Researcher: The target is a peptidase C39 bacteriocin processing domain from Thermus. Target sequence: MATLLTYYYDDPATESEVLEVAVRETEASGKDPREGLTALSLKRYLEGRGYEVRAYRVNLEQLADYFRWGGLPVIGHVTKPQLHFLVIAGLVDPPGGGPAQVLLADSSWGRRIVPIEALVTEKGFSGVILLALPRSAAQMGRVRANQEAELSWALSRLRRLEALGGRWP
The binder is a 65-residue minibinder. Starting design: MRWPGVSDEEFERIWERNKRRLAERIRRKNPGLSDEEVERRAEETLRRSYERGEGGLEAMAEPID

The predicted pose of the binder on its target:
């Protein structure tokens, strides 16, 4: 969550701040905070920061179509090794062929490029995503620029691996 | 504006798939509209979705609560 706001949306937040507010909103709704963060509590947190937020359940084909059709970075709900949320920043199709690759970001480990199927098989993606619509045209431009920079980096990395015959991951 | 790593052919396939889905929904909710008006509304909705970074999600899925 904080990675999305800080890095892509240029709206700085900390993971402690996000967690503290989301727990408070869970308690205010009468739910047990011991159950951790929920998609609803994170949606309400983002709405409190002034974002219009949409939650969807998607399969991997729909997620790929979303990014191929210019979708912004989203928050994805994953279950492995434990329930948490990460940033799904975008998707690239490798120039040499093979499965589509997604760019993931998490405050715990930074960024990674993985095959889209690994979202399910390795991360336990539930299909739930949160899309926060940028608050202004200026913020939209910044989000797009940051996403495009990261996707260009990812594509360049994949081109280098393809040129080397795939010998390095 | 094209995203890195997406071919023109794949981009067009996604457009047609989502237009078809939206047209079906629009026709269901507005049974008196002509086929031309249904298609126009679907295309306008997809164009707006692309510009706003929503990636056609309205066509693919409905929001959850």
């Amino acid at each position: 969550m904080a990675t999305l706001l800080t890095y892509y949306y240029d709206d700085p937040a900390t993971e402690s701040e996000v967690l503290e507010v989301a727990v408070r909103e869970t308690e205010a709704s009468g739910k047990d905070p011991r159950e951790g963060l929920t998609a609803l509590s994170l949606k309400r947190y983002l709405e409190g920061r002034g974002y219009e937020v949409r939650a969807y359940r998607v399969n991997l084909e729909q997620l790929a179509d979303y990014f191929r059709w210019g979708g912004l970075p989203v928050i994805g709900h994953v279950t492995k090794p434990q329930l948490h949320f990460l940033v799904i920043a975008g998707l690239v199709d490798p120039p040499g062929g093979g499965p589509a690759q997604v760019l993931l970001a998490d405050s715990s480990w930074g960024r990674r490029i993985v095959p889209i199927e690994a979202l399910v098989t390795e991360k336990g993606f539930s299909g739930v995503i949160l899309l926060a619509l940028p608050r202004s045209a200026a913020q939209m431009g910044r989000v797009r620029a940051n996403q495009e920079a990261e996707l260009s980096w990812a594509l360049s990395r994949l081109r280098r691996l393809e040129a080397l015959g795939g010998r390095w991951p | 504006m094209r995203w890195p790593g997406v071919s023109d052919e794949e981009f067009e396939r996604i457009w047609e798939r989502n237009k078809r889905r939206l047209a079906e929904r629009i026709r269901r909710k507005n049974p008196g509209l002509s086929d031309e008006e249904v298609e126009r509304r679907a295309e306008e909705t997809l164009r707006r979705s692309y510009e706003r970074g929503e990636g056609g999600l309205e066509a693919m899925a409905e929001p959850i609560d």
Nobody has measured binding for any of these designs, so the structures and the outcomes alike are computed predictions. The starting design is the current lead, and the first candidate is G5K, in the loop before helix 1. What does a lysine do there?

Modeller: G5K is disfavored by the calculation, so the starting design stays the current lead. G5 sits lightly against the target's D93 and L155, and K5 finds no lasting partner on the target. Nearby, the binder's W3 loses the target's G70, E10 loses its contact with R68, and Y50 loses a backbone H-bond to R144. M1 and P4 gain contacts with E148 and R68. A plausible reading is that the long, charged side chain gains nothing itself while its neighbours shift.

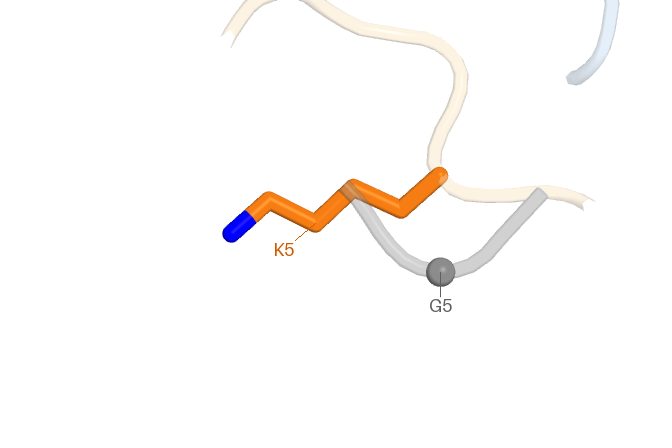
Close-up of G5K, with the old binder laid onto the new pose, the old side chain in gray and the new one in orange; target residues would be blue, but none is close enough to be drawn. Each close-up shows one of several predicted models, with close polar atoms joined by dashes; a bond that most other predictions lack is treated as absent in the text.

Researcher: Now a different glycine, in the loop after helix 2. The candidate is G55K.

Modeller: G55K is predicted to be strongly damaging, and it is not carried forward. In the lead, G55 lies close to the target's D65, Y66, W69 and G71 with only light contact. With lysine, the model no longer places the binder reliably, so there are no new contacts to read. Size is the likely problem, since a glycine leaves room that a long side chain would have to fill.

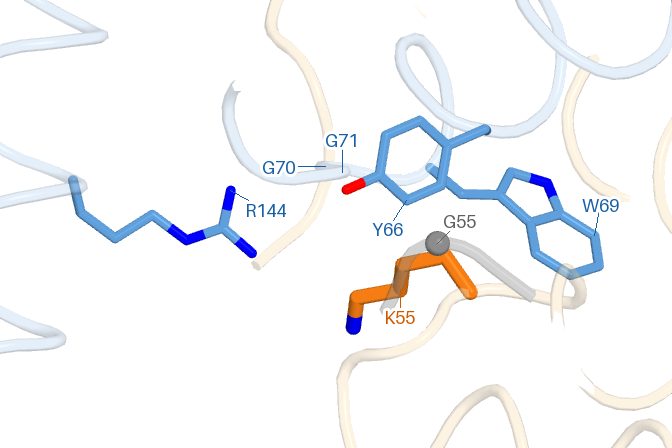
Close-up of G55K, old side chain gray and new one orange, with the target's Y66, W69, G70, G71 and R144 in blue.

Researcher: On helix 1, F11 could become histidine, which keeps a ring but makes it smaller and more polar. How does F11H do?

Modeller: It ranks worse, and F11 stays. Both side chains rest against the target's W69, and H11 even adds a backbone H-bond to it. Elsewhere, the binder's W3 trades R144 for R68, M60 gains Y66, E10 loses its contact with R68, and Y50 loses its backbone H-bond to R144. The likely cost is polarity, because histidine is a less greasy partner for a tryptophan than phenylalanine is.

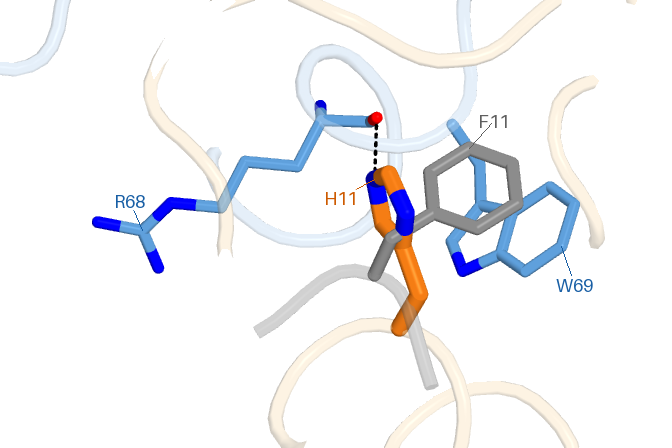
Close-up of F11H, old side chain gray and new one orange, with the target's R68 and W69 in blue.

Researcher: The next candidate makes four swaps together: F11L and R17T on helix 1, and E54V and L57F in the loop after helix 2.

Modeller: Predicted affinity decreases sharply, and the current lead is unchanged. Before the swaps, F11 covers the target's W69, R17 forms a salt bridge with D65, E54 lies against L131 and L133, and L57 sits among Y56, Y66 and I129. The model finds no dependable pose for the new version. R17T does remove a charge that pairs with D65, which may contribute, but the swaps came together and the blame can't be divided.

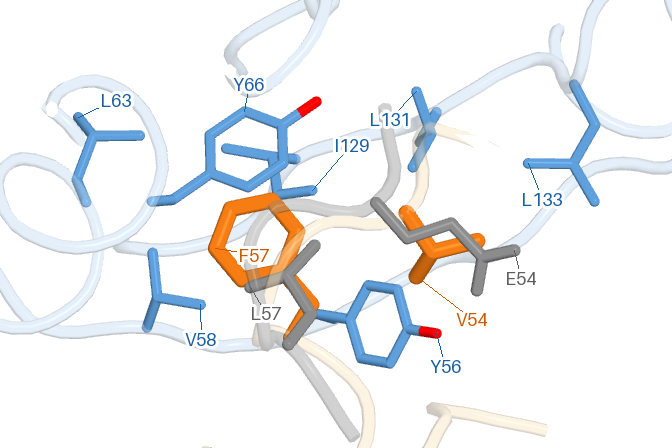
Close-up of L57F and E54V, old side chains gray and new ones orange, with the target's Y56, V58, L63, Y66, I129, L131 and L133 in blue.

Researcher: Another group: E10Y and F11V on helix 1, Y50Q on helix 2, and E62A in the loop near the end of the chain.

Modeller: This candidate ranks far worse, so none of its swaps is kept. In the lead, E10 forms a salt bridge with the target's R68, F11 covers W69, Y50 lies over W69 and G70, and E62 only grazes Y56. None of the replacements can be placed with confidence. Two aromatic side chains facing W69 disappear at once, which could well weaken that area, though no single swap can be singled out.

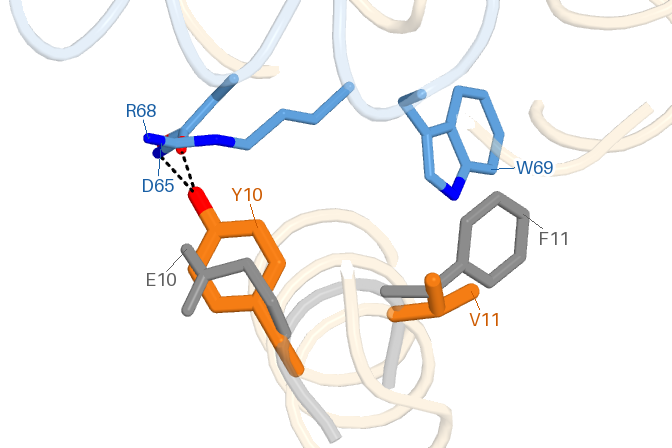
Close-up of E10Y and F11V, old side chains gray and new ones orange, with the target's D65, R68 and W69 in blue.

Researcher: What about position 54 by itself, with the acid exchanged for a long, greasy side chain: E54M?

Modeller: E54M is predicted to be advantageous and becomes the current lead. E54 already touches the target's L131 and L133, and M54 keeps both while also reaching R54 and Y56. The probable reason is that methionine suits two leucines better than a charged glutamate does.

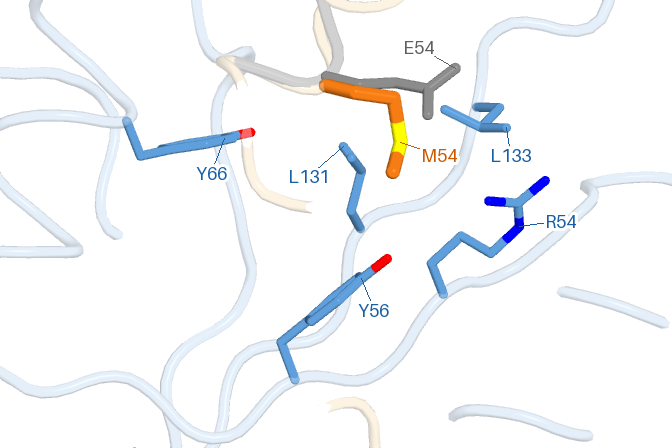
Close-up of E54M, old side chain gray and new one orange, with the target's R54, Y56, Y66, L131 and L133 in blue.

Researcher: With M54 in place, the candidate is W15F and R17E on helix 1, L46R on helix 2, and P63K near the end of the chain.

Modeller: The calculation strongly disfavors it, and the M54 design remains the lead. There, W15 lies against the target's W69, L46 just reaches the same residue, R17 pairs with D65, and P63 rests on Y56. After the swaps, no trustworthy pose remains. R17E would set an acid near the acidic D65, a likely source of repulsion, but its share of the loss is unknown.

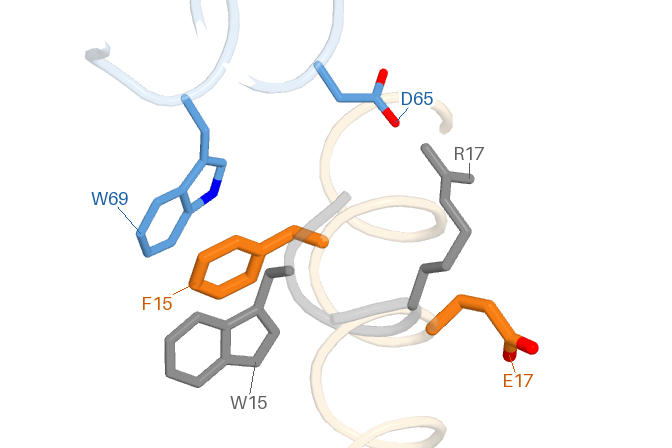
Close-up of W15F and R17E, with the variant laid onto the earlier design's pose, old side chains gray and new ones orange, and the target's D65 and W69 in blue.

Researcher: A61 is a small residue in the final loop. Does a larger one, A61L, do more there?

Modeller: It touches more but ranks worse, so A61 stays. Alanine sits on the target's Y56, while L61 touches Y56, V58 and Q62. In exchange, the binder's M54 loses R54 and M60 loses its backbone H-bond to Q62, though M60 gains Y66. Perhaps the added bulk disturbs neighbours that were already well placed.

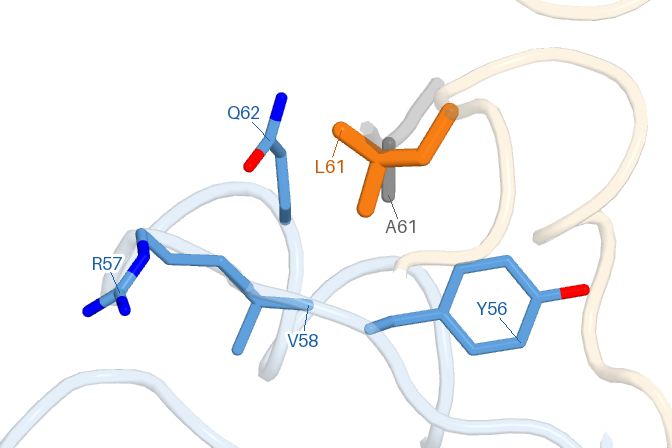
Close-up of A61L, old side chain gray and new one orange, with the target's Y56, R57, V58 and Q62 in blue.

Researcher: Y50G strips the side chain from position 50 on helix 2. What does that show?

Modeller: Predicted affinity decreases by a large margin, and Y50 is retained. The tyrosine covers the target's W69 and G70, and its backbone H-bonds to R144. G50 is left with only slight contact to W69 and R144, while M60 gains Y66. As this swap was made alone, the loss belongs to position 50, most likely because the aromatic ring is gone.

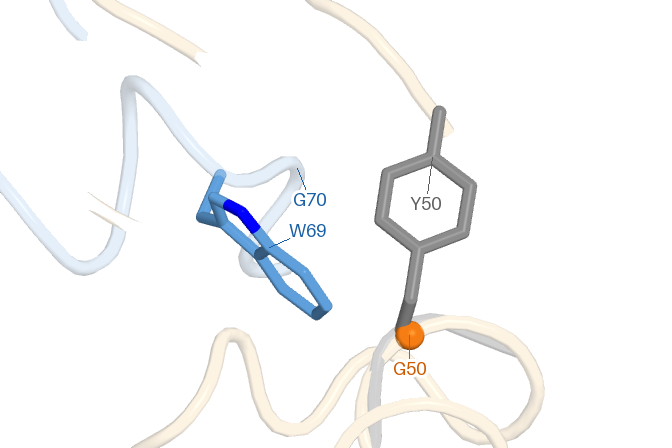
Close-up of Y50G, old side chain gray and new one orange, with the target's W69 and G70 in blue.

Researcher: Here the swaps are subtler in shape, but there are four: W15I on helix 1, Y50F on helix 2, and L57I and I64T in the loop that follows.

Modeller: Together they are predicted to be severely damaging, and the lead holds. W15 and Y50 both lie on the target's W69, L57 sits among Y56, Y66 and I129, and I64 touches A55, Y56, R57 and V128 while sharing a backbone-to-backbone H-bond with A55. The new version has no pose worth interpreting. I64T puts a more polar side chain in a largely greasy spot, a possible factor, but the group hides each swap's own effect.

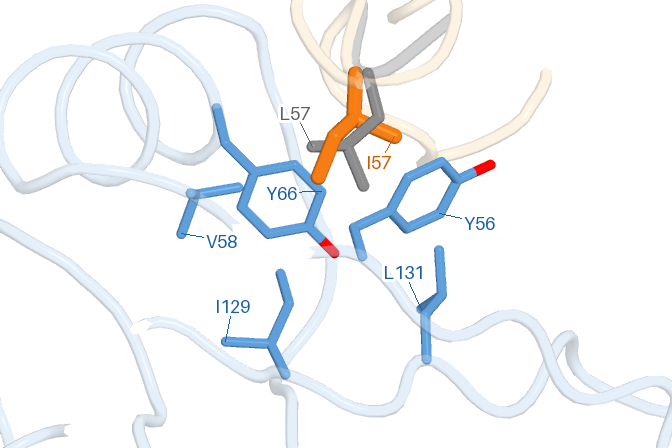
Close-up of L57I, old side chain gray and new one orange, with the target's Y56, V58, Y66, I129 and L131 in blue.

Researcher: And F11R on helix 1 with L46A on helix 2, plus E58R and E62I in the last loop?

Modeller: That combination ranks far worse and is dropped. F11 is the main contact among the four, set against the target's W69. L46 and E62 have only light contacts, and E58 has no steady one. The model can't settle on a pose for the variant. Replacing a greasy ring with a charged arginine at 11 may hurt, but the other swaps prevent a firm conclusion.

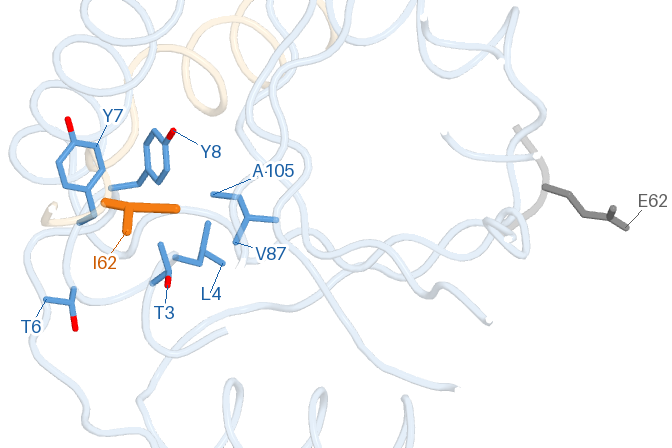
Close-up of E62I, with the variant laid onto the earlier design's pose, old side chain gray and new one orange, and the target's T3, L4, T6, Y7, Y8, V87 and A105 in blue.

Researcher: The next group is F11T, Y50I, L57W and P63L. How does it compare with the current lead?

Modeller: Much worse, according to the predictions, so the lead carries on unchanged. F11 and Y50 both meet the target's W69, L57 fits among Y56, Y66 and I129, and P63 touches Y56. Once all four are replaced, the predicted pose is unreliable. The candidate removes two aromatic rings from around W69, which may matter, but L57W and P63L could be just as responsible.

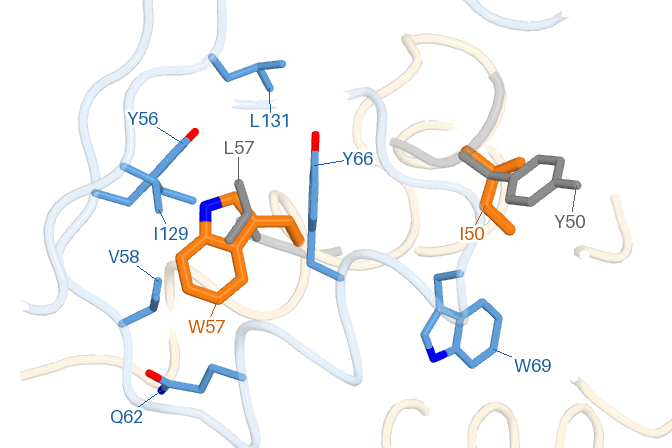
Close-up of L57W and Y50I, old side chains gray and new ones orange, with the target's Y56, V58, Q62, Y66, W69, I129 and L131 in blue.

Researcher: F11W keeps an aromatic at position 11. It comes with R2E near the start of the chain, R17Q on helix 1 and E51W on helix 2.

Modeller: This one is also heavily disfavored by the calculation, and nothing from it is adopted. R2 has no steady contact with the target and E51 only brushes M140, whereas F11 meets W69 and R17 pairs with D65. No reliable pose comes back. R17Q gives up the charge facing D65, a reasonable suspect, but F11W and the others can't be judged separately.

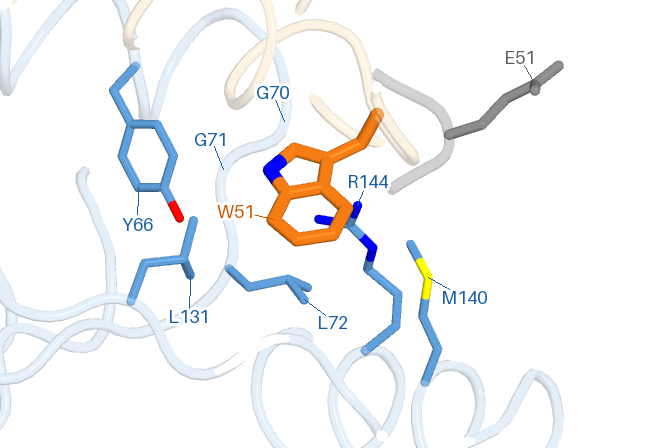
Close-up of E51W, old side chain gray and new one orange, with the target's Y66, G70, G71, L72, L131, M140 and R144 in blue.

Researcher: I14L on helix 1 changes only the branching of a greasy side chain. Does that matter?

Modeller: It does in the prediction: I14L ranks worse, and I14 stays. Both versions touch the target's D65, R68 and W69. The binder's R17 gains a salt bridge with the target's E61, while M54 loses R54. These contacts don't clearly explain the drop; a slightly poorer fit of the leucine is possible.

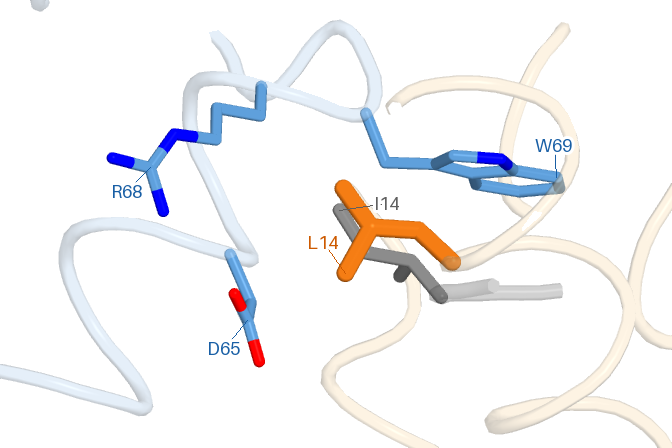
Close-up of I14L, old side chain gray and new one orange, with the target's D65, R68 and W69 in blue.

Researcher: This candidate brings G5K back, now with V6Q in the same loop and E10M and W15F on helix 1.

Modeller: It ranks better than the M54 design and becomes the current lead, with all four swaps carried forward. K5 again has no steady partner. Q6 gives up V6's contact with the target's R68 for a light touch on D93, and F15 still lies on W69. E10 has a salt bridge with R68 but also sits near the acidic D65, and M10 keeps touching R68 without a charge. Relief from that repulsion may help, though the gain belongs to the group. M60 also gains Y66, while W3 loses Q147.

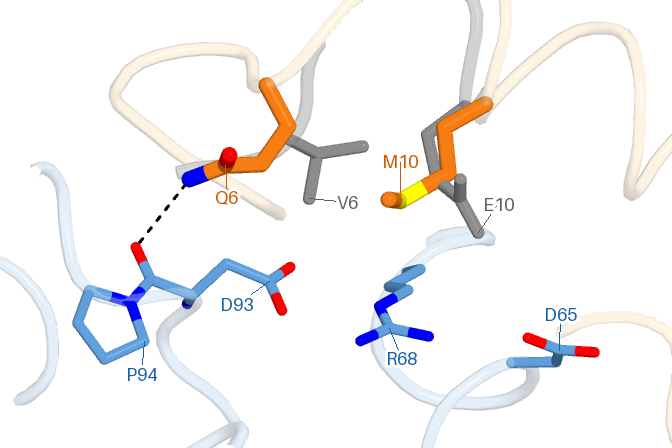
Close-up of E10M and V6Q, old side chains gray and new ones orange, with the target's D65, R68, D93 and P94 in blue.

Researcher: On helix 2, R52K keeps the positive charge. Is the exchange neutral?

Modeller: Close to it. R52K is predicted to be tolerated, ranking about the same, so the lead keeps R52. Arginine forms a salt bridge with the target's E52 but lies near the like-charged R54. K52 loses the salt bridge and stays near R54, and the binder's E62 loses a backbone-to-backbone H-bond with R57. The contacts alone would suggest a loss, so they don't explain the tie.

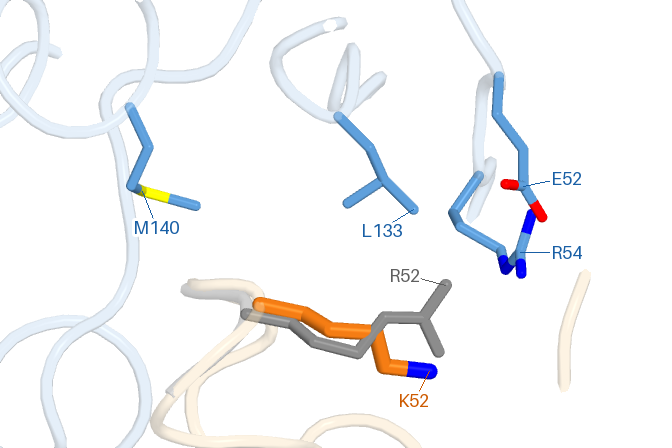
Close-up of R52K, old side chain gray and new one orange, with the target's E52, R54, L133 and M140 in blue.

Researcher: Which design stands at the end, and what does this target want from a binder?

Modeller: The best design carries G5K, V6Q, E10M, W15F and E54M, and it ranks far better than the start. Final design: MRWPKQSDEMFERIFERNKRRLAERIRRKNPGLSDEEVERRAEETLRRSYERGMGGLEAMAEPID

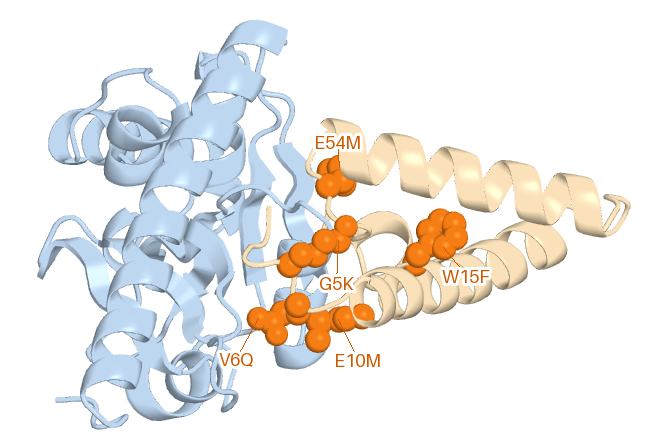
The whole final complex, target pale blue and binder pale orange, with the swapped side chains K5, Q6, M10, F15 and M54 as orange spheres.

Researcher: And the lessons, position by position?

Modeller: The predictions favor a greasy, largely aromatic surface around the target's W69. F11 and Y50 are central: F11H alone ranks worse and Y50G alone far worse, while other replacements there were tried only in losing groups. Position 15 seems to want an aromatic. Phenylalanine appears in both a losing and a winning group, so W15F isn't proven helpful by itself. I14 is preferred over leucine.

Next to that patch, R17 offers a positive charge to D65. Every group that replaced it fell sharply, but it was never tested alone. At position 10, uncharged methionine is part of the best design, though its own effect isn't isolated.

Along the strands, M54 is the clearest gain, a long greasy side chain for L131 and L133. L57, P63 and I64 also touch this region and are worth keeping, though their replacements were tested only in groups. Position 61 favors a small residue, and position 55 favors glycine.

What to avoid, then, is bulk at 55 or 61, loss of the ring at 50, and an acid facing D65, the last resting on chemistry more than on an isolated test. Lysine at position 5 depends on its surroundings, being unfavorable alone but present in the winning group. At 52, arginine and lysine are predicted to serve about equally well.